A nanobody against cellulose synthase

The starting design was a nanobody modelled against cellulose synthase from Enterobacteriaceae, possibly just one domain of it, and it sat on the target mainly through CDR2 and CDR3.

Target: MNDQQLLQYYQHQQTQSGWFSLIHVMIESMVANVGEAQSRSFLVQMGDSLGERFPLALAHTVGELEAQINARLAAFNWGYIDIDASETAIRIAHTALPIPPEESKQMAWNHAFSAVLEGLYARWLREQGGKSHVSLWREASPSATVIHFRYQNNQ

Starting nanobody: QVQLVESGGGLVQAGDSLRLSCAASGRTFSSYAMGWFRQALGKEREFVAVISANGLFAYYTDSVKGRFTISRDNAKNTVYLQMNSLKPEDTAVYYCARARRNDLFLQISPEDYAYWGQGTQVTVSS

Backbone model:
Amino acid sequence: MNDQQLLQYYQHQQTQSGWFSLIHVMIESMVANVGEAQSRSFLVQMGDSLGERFPLALAHTVGELEAQINARLAAFNWGYIDIDASETAIRIAHTALPIPPEESKQMAWNHAFSAVLEGLYARWLREQGGKSHVSLWREASPSATVIHFRYQNNQ
Amino acid sequence: QVQLVESGGGLVQAGDSLRLSCAASGRTFSSYAMGWFRQALGKEREFVAVISANGLFAYYTDSVKGRFTISRDNAKNTVYLQMNSLKPEDTAVYYCARARRNDLFLQISPEDYAYWGQGTQVTVSS
Repeated sequence: MNDQQLLQYYQHQQTQSGWFSLIHVMIESMVANVGEAQSRSFLVQMGDSLGERFPLALAHTVGELEAQINARLAAFNWGYIDIDASETAIRIAHTALPIPPEESKQMAWNHAFSAVLEGLYARWLREQGGKSHVSLWREASPSATVIHFRYQNNQ
Repeated sequence: QVQLVESGGGLVQAGDSLRLSCAASGRTFSSYAMGWFRQALGKEREFVAVISANGLFAYYTDSVKGRFTISRDNAKNTVYLQMNSLKPEDTAVYYCARARRNDLFLQISPEDYAYWGQGTQVTVSS
């Protein structure tokens, strides 16, 4: 088995066949009908609603918060995160994102999925007592399967 | 050894505001969550508010949510409780507390707090 065949095999293990294709068509149709800006806003709202449906318990440590989030992501098969807490910020590194097997669709998927994750993490952090004027946003990320988020007071 | 000293209590009318301060001694204030608890006459000590070490997270008991705000200034080793729209049922001795371990994020149980101040009386009259 050559390296390209091995990579394609692992990509198939990460995705569910028909459902992933349907989600992509839904996202493409949304963008075509209302444009990227409104589509992003709606995807963030979908992430927020997902966090409402799957709430976290109040975490006692940053490690417990990380473990609770990773338990949810494992149930979704959405990879895992590492949380780095500093005096001024929380950073979330989300690794092993599900990606479509079609390379031409991976960038659009990355943007759409990151909007969902922004809403999800913002909801979860707010329910953990995150202050109302603290913001969460996506930072520039190095790959299709890794996204970095920052949670910080922007004032 | 950590010492916590509360100040800012007093007698006020219903609807008034007060700001409590808690000055902490010690080198590692910024590594620990800080909490406010209160004890009314004849009642058990109850959780009021907690703030995370970096100040980005705060959690409140339901009866004070929207009226009280916890904050901290790590440069001054001080935690504050801004109490607005005070009610007679807020009458109590207010205690500042520091978390037992620096791995505590937010904690509402008194058992997870190792250091306590002497308390400051807040009395709210009708």

Numbering runs sequentially along each chain, not by an antibody scheme. Every structure and binding outcome here was predicted by computer, and none was measured.

In CDR2, Leu56 lay against target Ala89, Val134 and Tyr151, and Phe57 nestled among target Ile90, Leu125, Gln128, Gly129, Gly130 and Tyr151. In CDR3, Phe105 rested along target His60, Thr61 and Val62. Each variant was built on the best design so far, the incumbent, and compared with it.

The first variant combined Ala58 to Leu with Phe105 to Leu, and the predicted verdict was strongly destabilizing for binding. Ala58 had made a main-chain hydrogen bond with target Gly129, and Phe105 another with target His60. The model could no longer place the binder reliably, and either mutation could have been responsible.

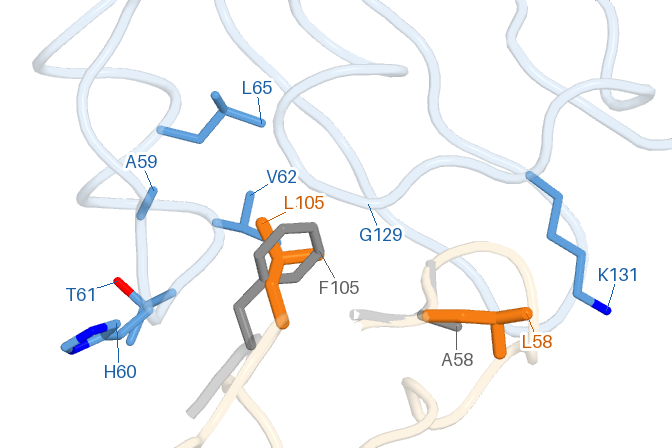
Phe105 to Leu and Ala58 to Leu near target His60, Val62 and Gly129, with old side chains gray, new ones orange and target residues blue. Throughout, dashed lines are the polar contacts of just the one model drawn; the text follows the consensus of the predictions, so the two can differ.

Leu104 to Ser with Ile108 to Thr was likely an improvement, and the pair was carried forward. Position 104 still only grazed target His60 and Thr61, while Thr108 now brushed target Leu58 and His60. Their neighbours gained more: Phe105 reached target Ala59, and Leu106 met target Leu58 and bonded backbone to backbone with His60. The smaller side chains may have let CDR3 settle closer.

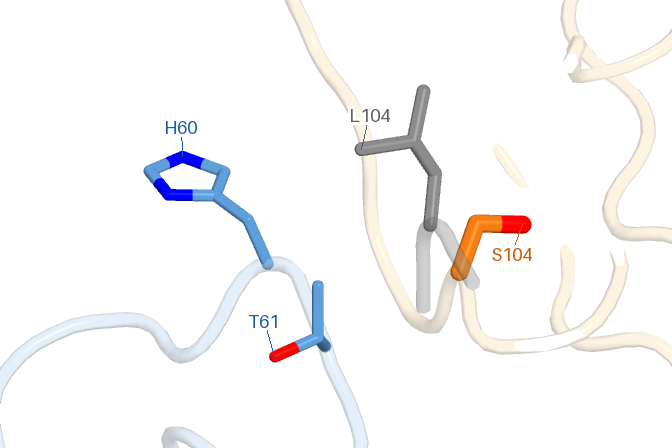
Leu104 to Ser beside target His60 and Thr61.

As for Asn54 to Trp with Phe105 to Ile, the binder ended up with far worse predicted binding. Asn54 had hydrogen-bonded to the backbone of target Ser86 and leaned on Glu87, and Phe105 had covered target Ala59, Thr61, Val62 and Leu65. With both replaced, no dependable pose emerged.

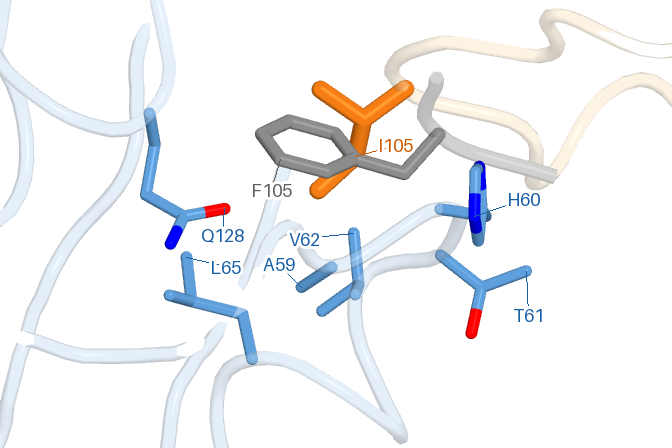
Phe105 to Ile near target Ala59, Val62 and Leu65.

With Ser30 to Tyr and Asn54 to Lys, the binder was predicted to grip far worse. Ser30's hydrogen bond to target Glu87 disappeared, and Lys54 touched Glu87 but lacked the bond to Ser86. Phe105 also shifted off target Val62 toward His60 and Gln128. A positive charge beside the glutamate apparently could not compensate.

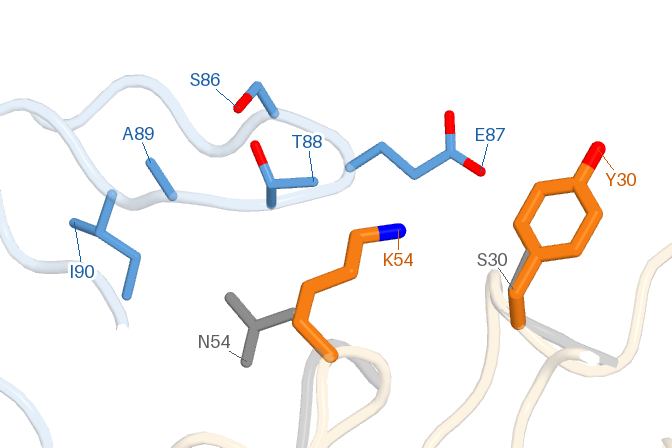
Asn54 to Lys and Ser30 to Tyr near target Ser86 and Glu87.

The computed verdict on Ser104 to Gln was destabilizing. Glutamine skimmed target His60 and Thr61 as serine had, but Phe105 lost target Ala59 and Leu106 lost target Leu58. Both contacts had also been absent with leucine at 104, suggesting that a small residue here helps its neighbours seat.

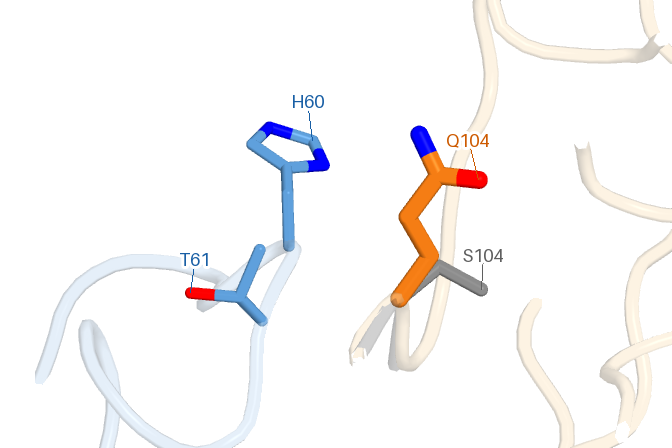
Ser104 to Gln beside target His60 and Thr61.

Ala58 to Tyr with Asp103 to Thr was likely a large setback. Tyr58 kept the main-chain bond to target Gly129 and added contact with Lys131, while position 103 stayed at the fringe of target Thr61 and Val62. A backbone hydrogen bond between binder Ile70 and target Lys131 went, but these changes hardly explained so large a drop.

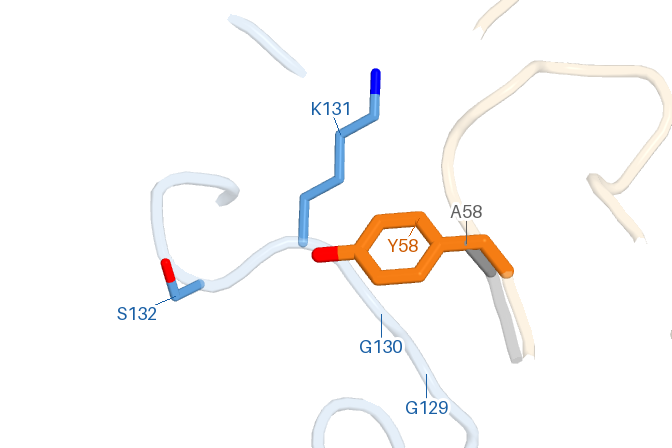
Ala58 to Tyr near target Gly129 and Lys131.

As for Phe57 to Tyr with Thr108 to Arg, modelled binding ended up far worse. Phe57 had filled the largely nonpolar site around target Ile90, Leu125 and Tyr151, whereas Thr108 had been peripheral. No reliable pose remained. I would suspect the added hydroxyl, though this pair could not establish that.

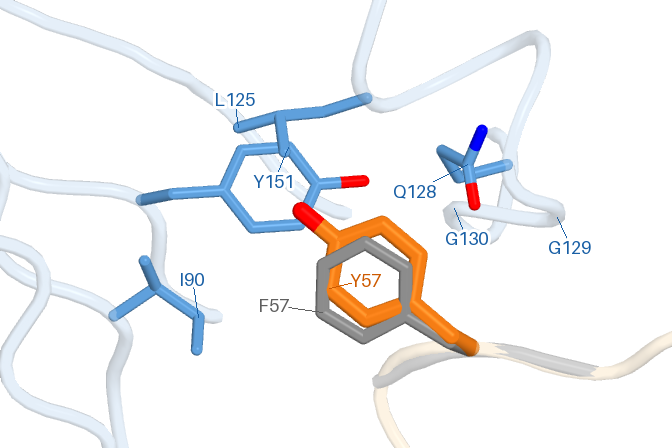
Phe57 to Tyr, overlaid on the earlier pose, among target Ile90, Leu125 and Tyr151.

With Phe105 to Tyr alone, the predicted grip was far weaker, and the model found no convincing placement. The phenyl ring had lain against target Ala59, Thr61, Val62 and Leu65. Tyrosine adds only a hydroxyl, so this patch probably lacks either room or a partner for it.

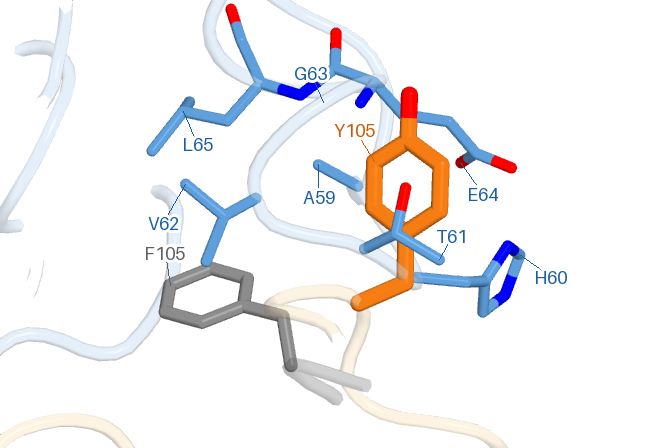
Phe105 to Tyr, overlaid on the earlier pose, near target Val62 and Leu65.

Phe29 to Ser with Gln107 to Gly was predicted to be strongly destabilizing, leaving the pose uncertain. Gln107 had touched target His60 and hydrogen-bonded to its backbone. Phe29 had made no lasting target contact, but a phenylalanine there commonly anchors CDR1 in the nanobody core, so the damage could have been indirect.

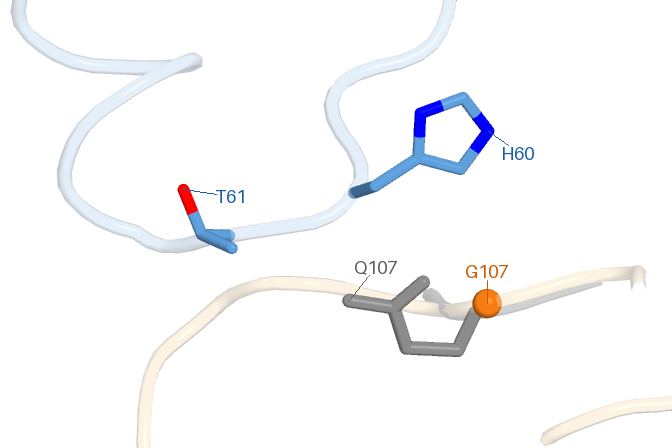
Gln107 to Gly, overlaid on the earlier pose, beside target His60 and Thr61.

Tyr59 to His was likely an improvement, and it joined the incumbent. Both rings rested against target Leu58, and nothing else changed in the contacts. The smaller ring may fit better, but the contacts gave no explanation.

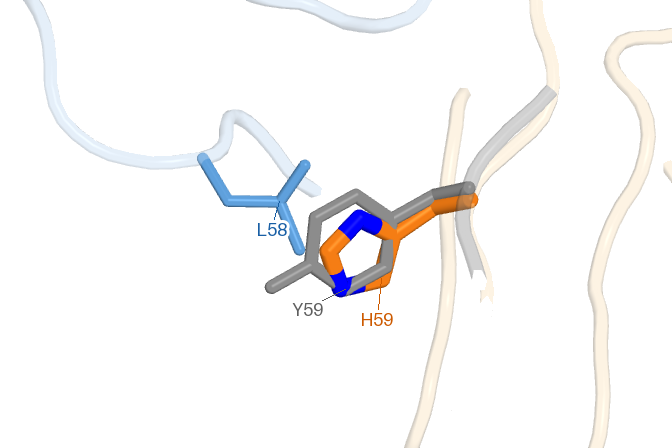
Tyr59 to His against target Leu58.

As for Asn54 to Tyr with Phe105 to Gln, the binder was expected to bind far worse and could not be docked with confidence. A bulky ring replaced the small amide that bonded to target Ser86, and a polar amide replaced the ring on target Val62 and Leu65. Either exchange could have been costly.

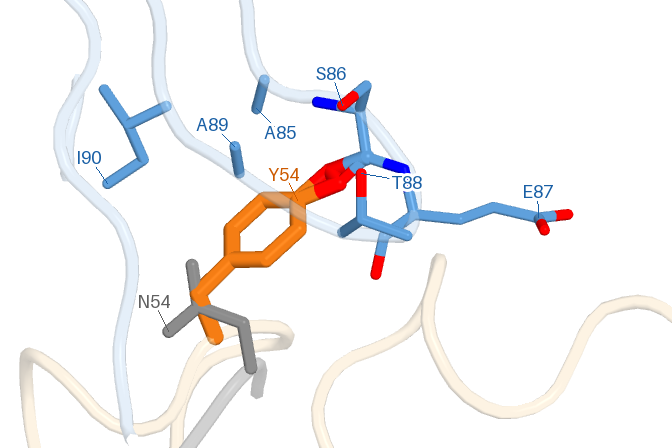
Asn54 to Tyr near target Ser86 and Glu87.

With Leu106 to Val, the modelled grip was worse. Valine kept the contact with target Leu58 and the main-chain bond with His60, but Phe105 lost target Ala59. A shorter side chain, branched next to the backbone, may have nudged its neighbour out of position.

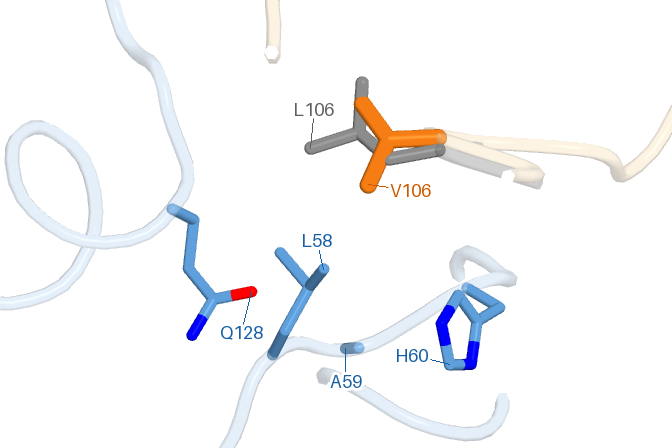
Leu106 to Val near target Leu58, Ala59 and His60.

The predicted verdict on Ala99 to Asp with Gln107 to Gly was stabilizing, and both were kept. Position 99 stayed clear of the target, and Gly107 gave up the hydrogen bond to target His60. However, Arg101 and Asp103 now met target Thr61, and the backbone of Gly55 replaced that of Ile70 in bonding to target Lys131. The loops seem to have resettled, though neither mutation could be credited alone. Glycine's acceptability here cast suspicion on Phe29 to Ser in the earlier pair.

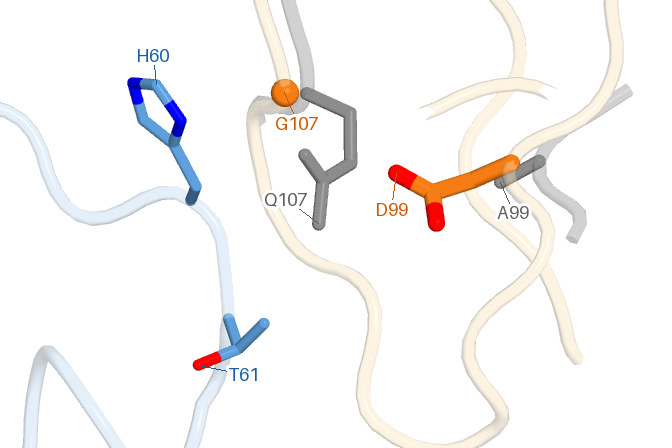
Gln107 to Gly and Ala99 to Asp, with target His60 and Thr61.

Leu106 to Phe was likely a large setback. The ring still met target Leu58, but the main chain lost a bond with target Ala59 while adding one to His60, and target Lys131 switched back from Gly55 to Ile70. Together with the valine result, this suggested a site suited to leucine's size and shape.

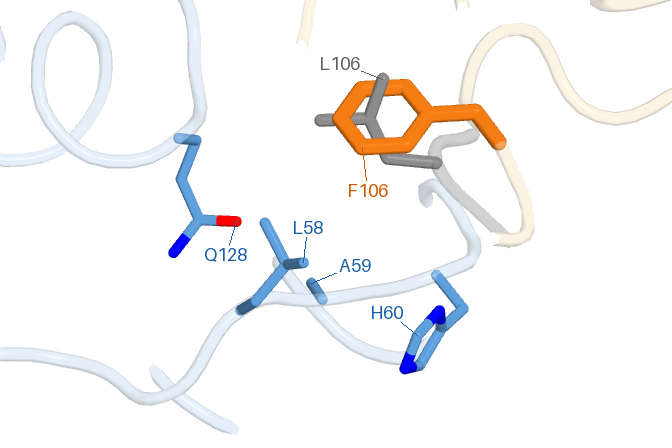
Leu106 to Phe near target Leu58, Ala59 and His60.

As for Arg101 to Tyr with Phe105 to Tyr, predicted binding ended up far worse, with no trustworthy pose. Arg101 had leaned on target Thr61, and Phe105's patch now included target Gln128. Tyr105 alone had already been enough to upset the pose, so little could be learned about position 101.

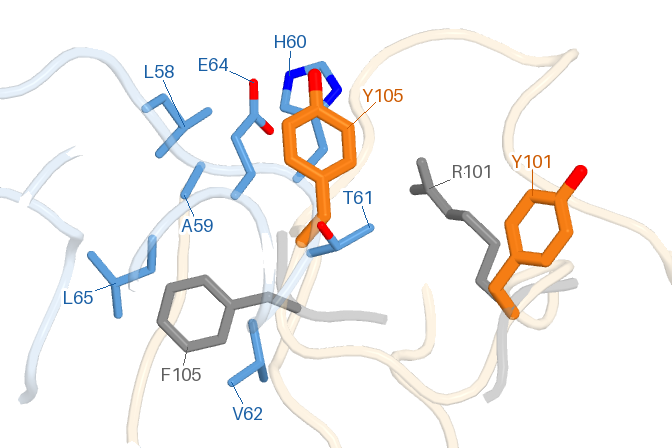
Phe105 to Tyr and Arg101 to Tyr, overlaid on the earlier pose, near target Thr61, Val62 and Leu65.

With Asp112 to Ser, the binder was predicted to grip about the same, and the incumbent stayed. A glancing contact with target His60 vanished, as did Leu106's main-chain bond with target Ala59. Neither seemed essential, so that bond probably did not explain the Phe106 result by itself.

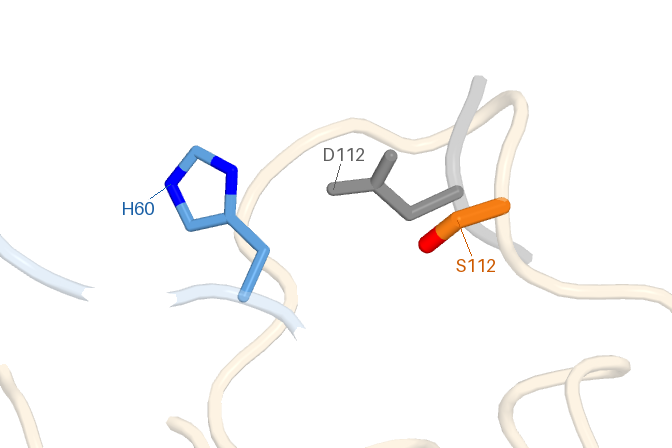
Asp112 to Ser near target His60.

Phe57 to Tyr, this time alone, was computed to be strongly destabilizing. The binder again had no settled pose, showing that Arg108 was not needed for that effect. The site formed by target Ile90, Leu125, Tyr151 and the Gln128 to Gly130 stretch probably cannot accommodate a hydroxyl at the ring's tip.

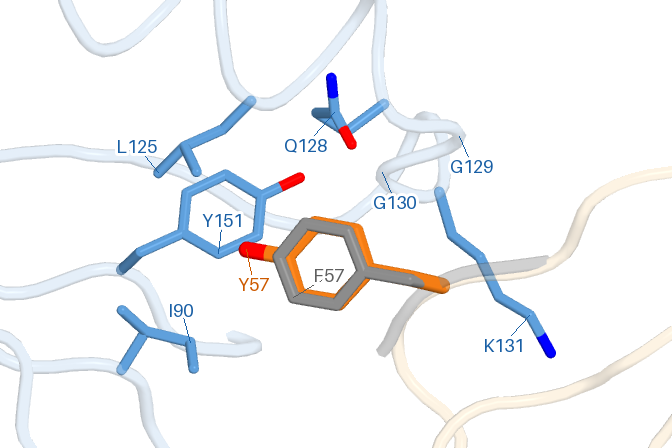
Phe57 to Tyr, overlaid on the earlier pose, among target Ile90, Leu125, Gly129 and Tyr151.

The best design overall carried Tyr59 to His, Ala99 to Asp, Leu104 to Ser, Gln107 to Gly and Ile108 to Thr. It was predicted to bind far better than the start, with a confidently modelled interface.

Final nanobody: QVQLVESGGGLVQAGDSLRLSCAASGRTFSSYAMGWFRQALGKEREFVAVISANGLFAHYTDSVKGRFTISRDNAKNTVYLQMNSLKPEDTAVYYCARDRRNDSFLGTSPEDYAYWGQGTQVTVSS

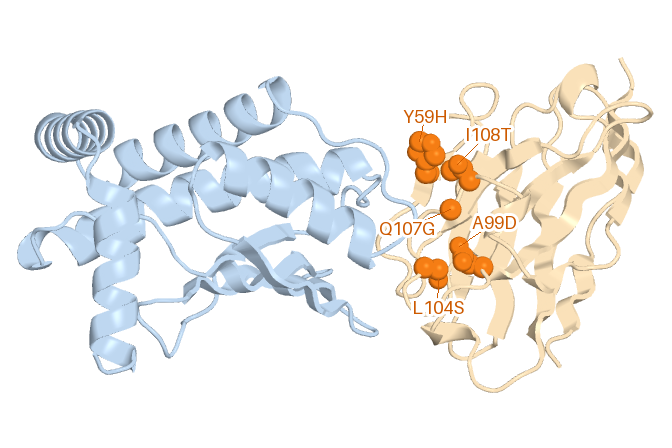
The final complex, with the target pale blue, the binder pale orange and side chains differing from the start as orange spheres.

For this target, the predictions favor two phenylalanine anchors on the binder: Phe57 among target Ile90, Leu125 and Tyr151, and Phe105 against target Val62 and Leu65. They favor leucine at 106 beside target Leu58, and histidine over tyrosine at 59. Leu56, never varied, supplied further nonpolar contact, while the main chain at 56, 58, 105 and 106 hydrogen-bonded with target Lys131, Gly129 and His60. Small residues appear to suit 54 and 58, with asparagine at 54 bonding to target Ser86, although both positions were changed only in pairs.

The gains came from around the anchors, notably in variants bringing smaller side chains to 104, 107 and 108. The predictions argue against tyrosine at either anchor, valine or phenylalanine at 106, glutamine at 104 and, less certainly, removing Phe29.